Predicted effects of mutations in a nanobody against an archaeal winged helix-turn-helix protein

The target is a winged helix-turn-helix domain-containing protein from Archaea, and the binder is a nanobody (VHH) of 117 residues.
Target sequence: MVESIFGVNAGIVWEALNLNGPMTIDALMKATALNPDEIYGALGWLGRENKISLETRGMARLFSLRS
Starting nanobody sequence: QVQLQESGGGLVQAGGSLRLSCAASGSISSADLLGWYRQAPGKQRELVAVIFSGIIKSADSVKGRFTISRDNAKNTVYLQMDSLRPEDTAVYYCNALSESDFYPSYWGQGTQVTVSS

Predicted complex (target, then binder):
Amino acid sequence: MVESIFGVNAGIVWEALNLNGPMTIDALMKATALNPDEIYGALGWLGRENKISLETRGMARLFSLRS
Amino acid sequence: QVQLQESGGGLVQAGGSLRLSCAASGSISSADLLGWYRQAPGKQRELVAVIFSGIIKSADSVKGRFTISRDNAKNTVYLQMDSLRPEDTAVYYCNALSESDFYPSYWGQGTQVTVSS
Repeated sequence: MVESIFGVNAGIVWEALNLNGPMTIDALMKATALNPDEIYGALGWLGRENKISLETRGMARLFSLRS
Repeated sequence: QVQLQESGGGLVQAGGSLRLSCAASGSISSADLLGWYRQAPGKQRELVAVIFSGIIKSADSVKGRFTISRDNAKNTVYLQMDSLRPEDTAVYYCNALSESDFYPSYWGQGTQVTVSS
């Protein structure tokens, strides 16, 4: 049961990145309507699955789907 | 592969209701996260609601007005839209996403919902 909600949040964030490309946390909050805790949980799930990368552009940190 | 077909869109007066349906065919079990997104002119496609194994997440803008549900026997997901507002006007898209790998995601062709004031 608990695993299902983390998977749901991961899927929501995954689809946002799939639709929009690289995104900051703030952009993810706007696109997904998830709170920061839910987004970081989703990113943790996706990170454990080797599905995301992190890049810094200027002062912004961008998360994206690994190719 | 999964094929998705939306229906139920149309023109409705503000305060009214519509029920959208999305019939899924093919290997629906591989696409475990089902949902609705919408896109208004000049805006990005945004999440409306998703459902997975009874777990529901909805955008704040539609909470209390829109209800997502799933009928596994019919391979169909529904969006009941009540208390509609002009700002709900958009093309509504059905989405299916495999829980195991998320890729590929599947989209329907969209159904137009227009809410007149």
Every structure and every outcome described here was computed, and no binding was measured in the laboratory. Residues are numbered sequentially along each chain as shown.

Round 1 introduced L97F in CDR3 of the starting nanobody. The predicted effect was strongly negative, and the baseline was kept. In the baseline, the binder's Leu97 sat against Gly11 and Trp14 of the target. With Phe97 the model did not settle on a trustworthy placement, so its contacts cannot be compared. The larger aromatic ring may simply have been too bulky for this spot.

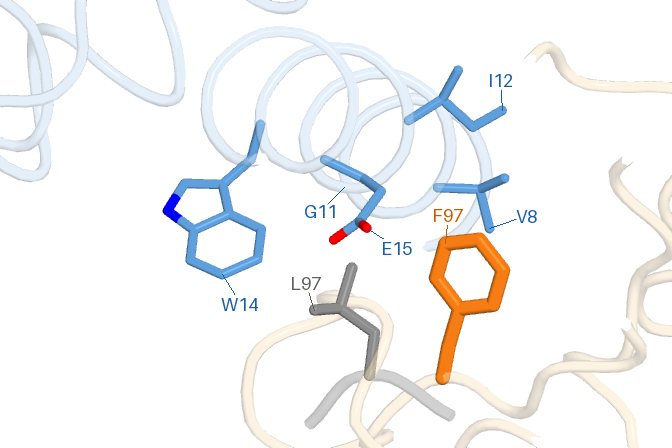
Close-up of L97F, with the old side chain in gray, the new one in orange and target residues Val8, Gly11, Ile12, Trp14 and Glu15 in blue. Each close-up shows one of several predicted models, with close polar atoms joined by dashes; only those that persist from model to model count as bonds in the text.

Round 2 tested S100G, also in CDR3. Its predicted effect was positive, and Gly100 entered the baseline. Ser100 had made only marginal contact with the target's Lys51, whereas the backbone of Gly100 formed a hydrogen bond to that lysine. Leu97 of the binder also gained packing against the target's Glu15. Losing the side chain may have let the loop backbone come closer.

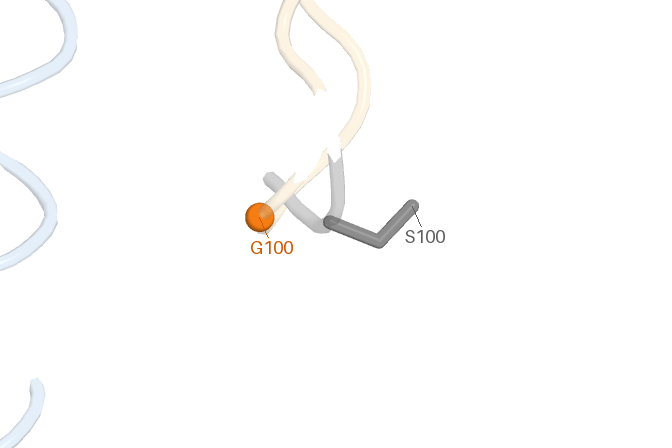
Close-up of S100G, where no target residue lies close enough to be drawn.

Round 3 combined four mutations, I28L/S53G/E99M/D101R, spread over CDR1, CDR2 and CDR3. Together they had a positive predicted effect and were all carried forward. Positions 28 and 53 had no steady target contact before or after. Met99 packed on the target's Gly7 and Gly11, where Glu99 had touched nothing steadily, and the backbone of Arg101 made a hydrogen bond to Lys51. The binder's Tyr103 gained packing on Leu46 and Glu49 and a hydrogen bond to Glu49, while Leu97 lost its contact with Glu15 and Phe102 its contacts with Ala10 and Gly11. Exchanging a charged side chain for a nonpolar one at position 99 plausibly suited the surface there, but the four contributions cannot be separated.

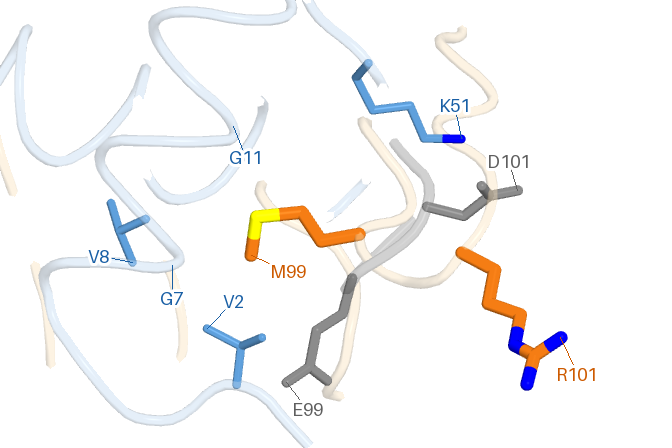
Close-up of E99M and D101R, with target residues Val2, Gly7, Val8, Gly11 and Lys51.

Round 4 placed an acidic side chain in CDR2 through G54D. The predicted effect was neutral, so the baseline stood. Neither Gly54 nor Asp54 made a steady contact with the target, which fits the absence of any clear change.

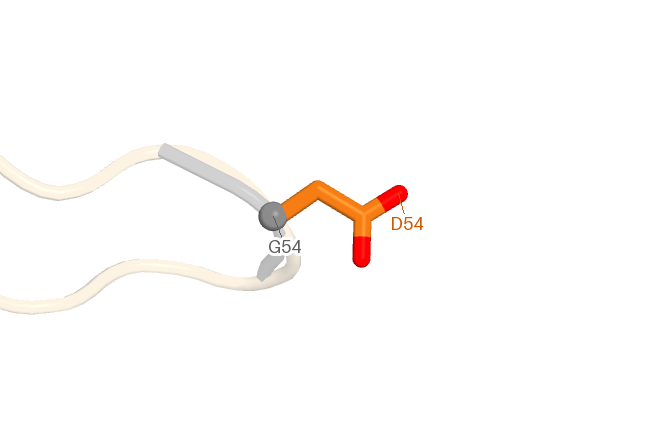
Close-up of G54D, where no target residue lies close enough to be drawn.

Round 5 examined F52L in CDR2. Here the predicted effect was positive, and Leu52 joined the baseline. Both side chains packed on the same target residue, Val8, so the contacts alone do not account for the gain. One possibility is that the smaller aliphatic side chain fits better beside valine.

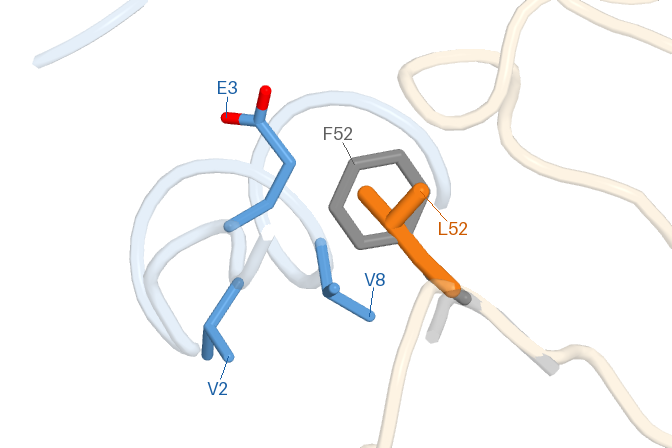
Close-up of F52L, with target residues Val2, Glu3 and Val8.

Round 6 joined three CDR3 mutations, N95S/G100F/Y103L. The predicted effect was strongly negative, and none was kept. Tyr103 had packed on the target's Trp14, Leu46, Glu49 and Lys51 and hydrogen-bonded to Trp45 and Glu49; Leu103 kept only a marginal touch on Trp14. Asn95 lost its slight contact with Glu15. Phe100 found packing on Val2, and the binder's Phe102 moved onto Trp14, Leu46 and Lys51, but Ser105 no longer packed on Trp14. Leucine has neither the ring nor the hydroxyl of tyrosine, a likely part of the loss, although the other two mutations may have contributed.

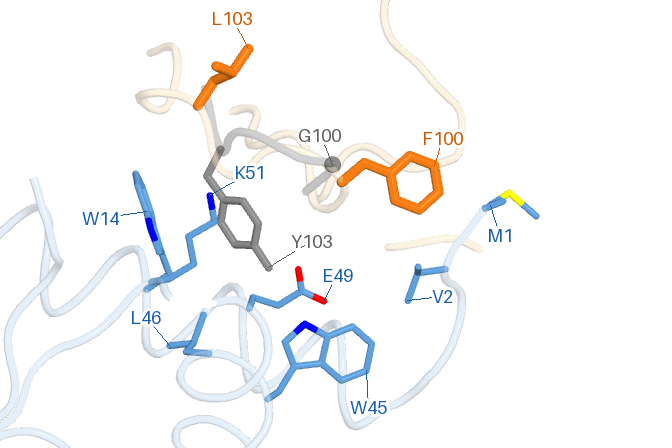
Close-up of Y103L and G100F, with target residues Met1, Val2, Trp14, Trp45, Leu46, Glu49 and Lys51.

For round 7, A31G trimmed a small side chain in CDR1. The outcome was a neutral predicted effect, and Ala31 remained in the baseline. Neither residue held a steady contact with the target, so little was at stake in the interface.

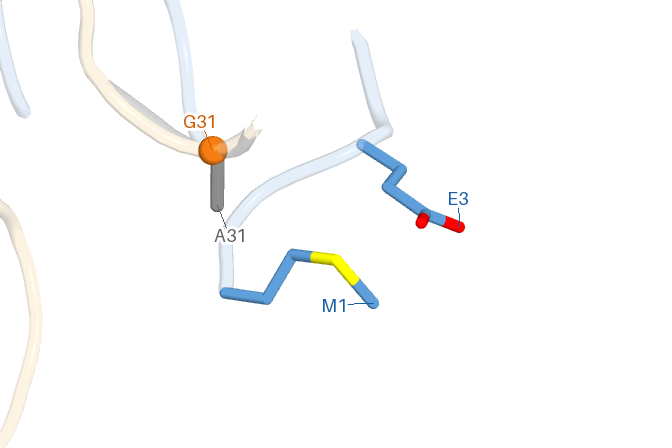
Close-up of A31G, with target residues Met1 and Glu3.

In round 8 the mutation was S98R, which put a long, positively charged side chain into CDR3. It too had a neutral predicted effect and was not adopted. Ser98 had no steady partner on the target, and Arg98 found none despite its greater reach.

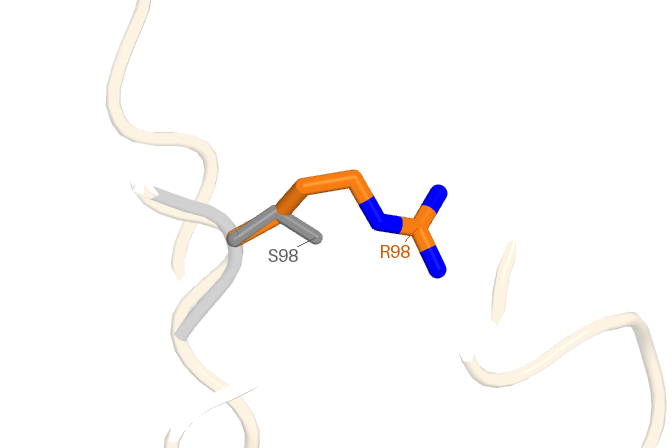
Close-up of S98R, where no target residue lies close enough to be drawn.

Round 9 turned to the end of CDR2 with S58Y. The predicted effect was again neutral, leaving the baseline as it was. Ser58 only grazed the target's Ala33, and so did Tyr58; the added aromatic ring gained no further contact.

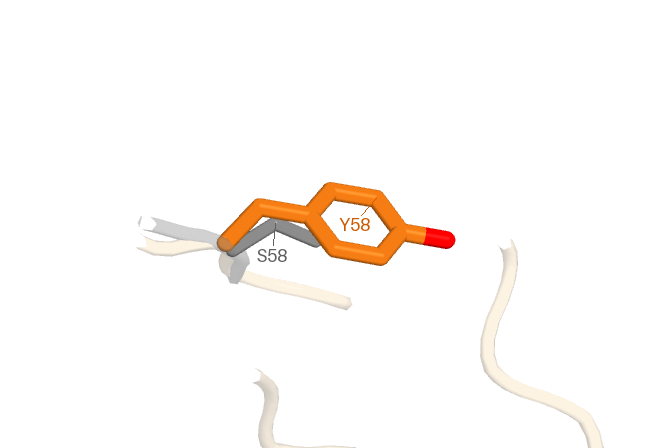
Close-up of S58Y, where no target residue lies close enough to be drawn.

Round 10 returned to position 103 with Y103K alone. The predicted effect was strongly negative, and Tyr103 stayed. Lys103 still packed on Trp14, but the contacts with Leu46, Glu49 and Lys51 and the hydrogen bonds to Trp45 and Glu49 were gone. The backbone bond from the binder's Arg101 to Lys51 also disappeared, while Phe102 shifted onto Ala10, Gly11 and Trp14. A flexible, charged chain probably cannot replace an aromatic ring bearing a hydroxyl.

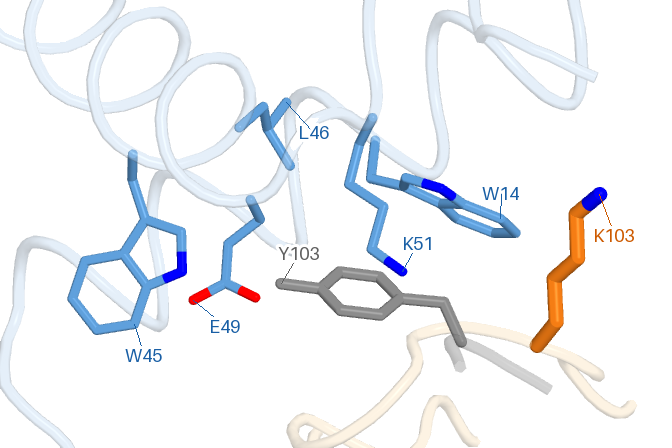
Close-up of Y103K, with target residues Trp14, Trp45, Leu46, Glu49 and Lys51.

Round 11 made four mutations at once, S30D/A31D/G53D/R101I, across all three CDRs. Their combined predicted effect was neutral, and the baseline did not change. Asp30 and Asp31 made no steady contacts, while Asp53 formed a new hydrogen bond to the target's Ser4. Ile101 kept the backbone hydrogen bond to Lys51, as expected of a bond that does not use the side chain. The new bond at position 53 brought no visible net benefit in this combination.

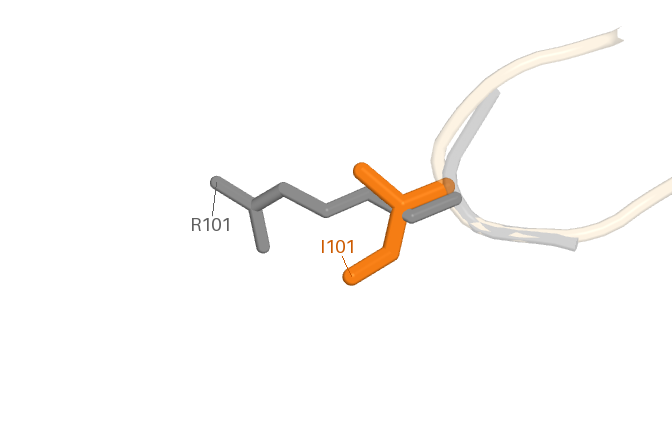
Close-up of R101I, where no target residue lies close enough to be drawn.

Round 12 changed three CDR2 residues through L52Y/I55V/K57N. The predicted effect was strongly negative, and all three were dropped. Tyr52 packed on Ser4 as well as Val8, but Val55 kept only Ile5 of the three residues that Ile55 had covered, losing Ser4 and Val8. Lys57 had packed on Ile5, Ile12 and Leu34 and formed a salt bridge with Glu38; Asn57 retained only the packing on Ile12. Asparagine carries no charge to pair with Glu38, which may explain part of the drop, though the round does not isolate it.

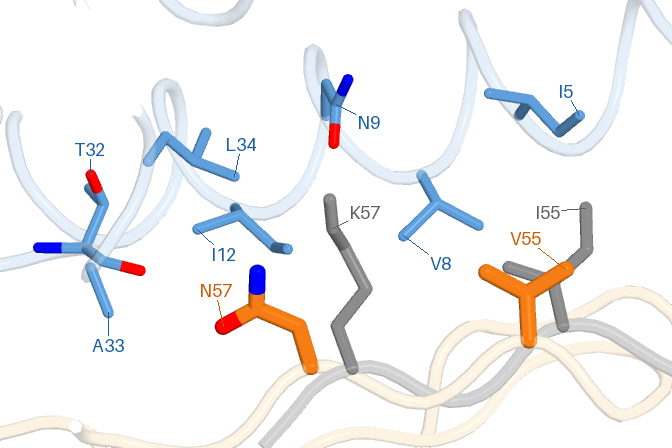
Close-up of K57N and I55V, with target residues Ile5, Val8, Asn9, Ile12, Thr32, Ala33 and Leu34.

Round 13 tried Y103F, which removes only the hydroxyl group from Tyr103. The predicted effect was negative, less severely than with lysine, and the baseline was retained. Phe103 still packed on Trp14 and Lys51 but lost its packing on Leu46 and Glu49 and both hydrogen bonds. Since the ring was preserved, the missing hydroxyl is the likely cause.

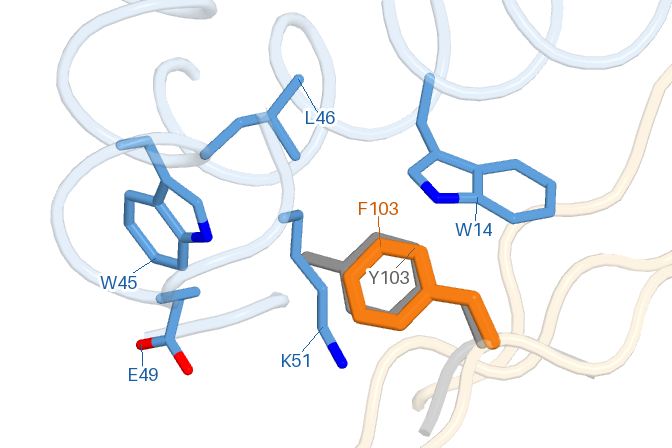
Close-up of Y103F, with target residues Trp14, Trp45, Leu46, Glu49 and Lys51.

Round 14 brought together L52K/G53D/N95Q/L97Y in CDR2 and CDR3. The predicted effect was strongly negative, and nothing was carried forward. Several local contacts looked favorable: Lys52 packed on Ser4 and Val8, Asp53 packed on and hydrogen-bonded to Ser4, Gln95 hydrogen-bonded to Glu15, and Tyr97 still packed on Gly11 and Trp14. However, the whole binder shifted on the target. Leu33 lost Gly11, and Tyr103 lost its packing on Leu46 and its hydrogen bond to Glu49, even as Gly100 and Pro104 gained contacts with Glu49 and Trp14. The bulkier side chain at position 97 may have helped force the shift, but the responsible mutation cannot be singled out.

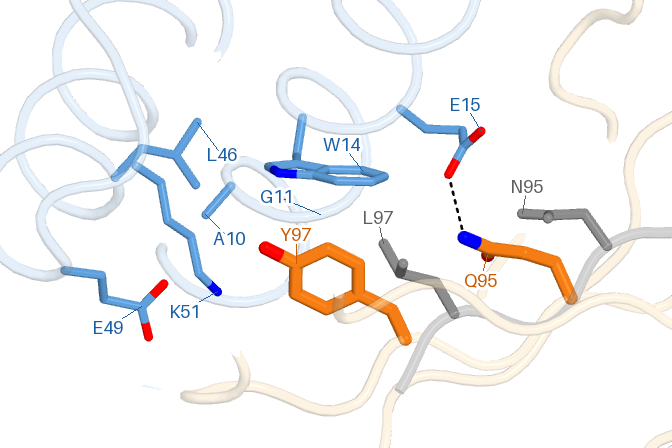
Close-up of L97Y and N95Q, with target residues Ala10, Gly11, Trp14, Glu15, Leu46, Glu49 and Lys51.

Round 15 tested G54E/F102I/P104L, one mutation in CDR2 and two in CDR3. The predicted effect was positive, and all three entered the baseline. None of these positions had a steady target contact before or after, so the contacts do not explain the gain, nor do they show which mutation mattered.

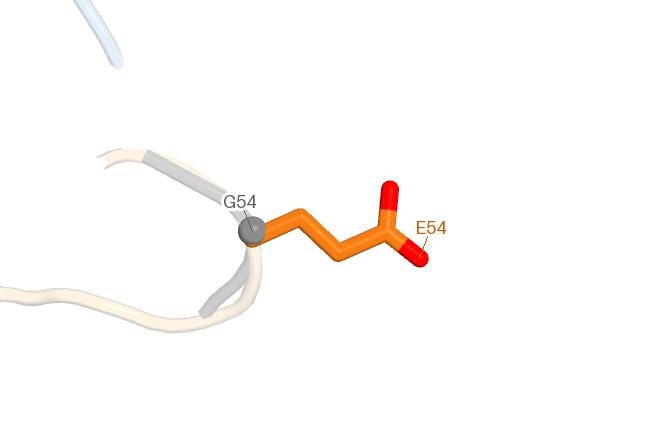
Close-up of G54E, where no target residue lies close enough to be drawn.

Round 16 applied L52N/I55T/A59L/N95T to this updated baseline. The predicted effect was negative, and the baseline was left intact. Asn52 still packed on Val8, and Thr55 still packed on Ser4, Ile5 and Val8. Leu59 only brushed Ala33, as Ala59 had, while Thr95 lost the faint contact with Glu15 and the binder's Trp107 gained a hydrogen bond to that residue. Polar side chains replacing Leu52 and Ile55 may suit this nonpolar patch less well, although the contact list barely registers a loss.

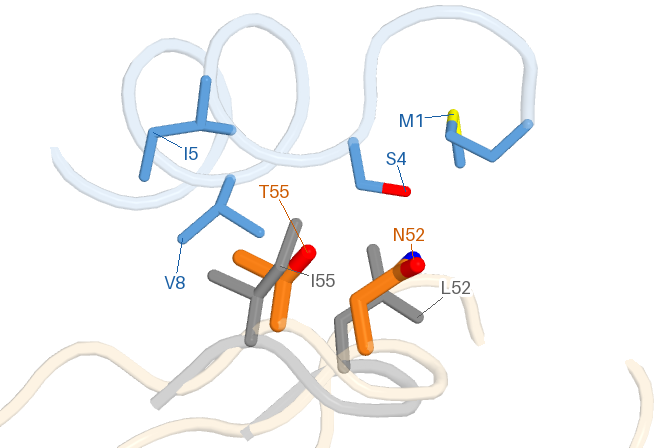
Close-up of I55T and L52N, with target residues Met1, Ser4, Ile5 and Val8.

The best design overall was therefore the baseline set in round 15, which carries S100G, I28L/S53G/E99M/D101R, F52L and G54E/F102I/P104L. It was predicted to be a far better binder than the starting nanobody, with a confidently modelled interface.
Final nanobody sequence: QVQLQESGGGLVQAGGSLRLSCAASGSLSSADLLGWYRQAPGKQRELVAVILGEIIKSADSVKGRFTISRDNAKNTVYLQMDSLRPEDTAVYYCNALSMGRIYLSYWGQGTQVTVSS

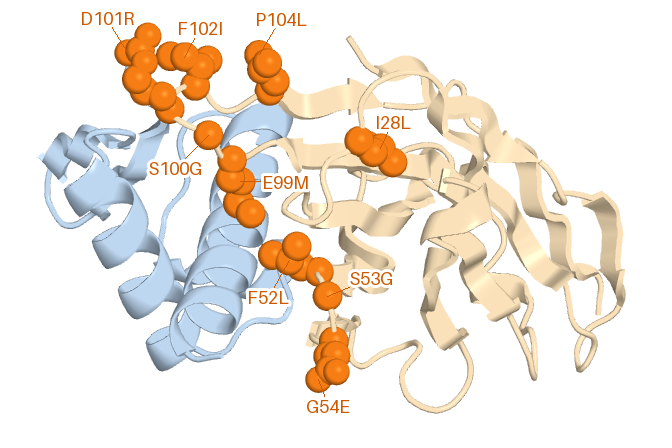
The whole final complex, with the target in pale blue, the binder in pale orange and the side chains that differ from the start as orange spheres.

Taken together, the predictions favor a binder that presents a mostly nonpolar surface to this target, with a few well-placed polar contacts. Position 103 gave the clearest lesson: it needs tyrosine, whose ring and hydroxyl together serve Trp14, Leu46, Glu49 and Lys51. Removing the hydroxyl was predicted to hurt, and replacing the ring with lysine hurt more. Position 97 favored leucine against Gly11 and Trp14; phenylalanine alone was strongly unfavorable, and tyrosine appeared only in a losing combination. At position 52, leucine was preferred to phenylalanine beside Val8, while tyrosine, lysine and asparagine all occurred in unsuccessful combinations. Ile55, against Ser4, Ile5 and Val8, and Lys57, paired with Glu38, are best kept, though their replacements were never tested alone.

Near Lys51, the backbone of the CDR3 loop matters more than the side chain at position 101, where isoleucine was tolerated within a neutral combination. Glycine at position 100 was favored over serine, and phenylalanine there belonged to a losing set. Methionine at position 99 offers nonpolar contact with Gly7 and Gly11, but its separate value is unproven. Positions 31, 58 and 98 lie at the margins, and the single mutations tried there changed little. At position 54 aspartate alone was neutral, and glutamate improved the prediction only in company. What to avoid, then, is bulk at position 97, loss of the tyrosine at 103, and trust in a new hydrogen bond for its own sake: those gained at positions 53 and 95 did not rescue the combinations that contained them.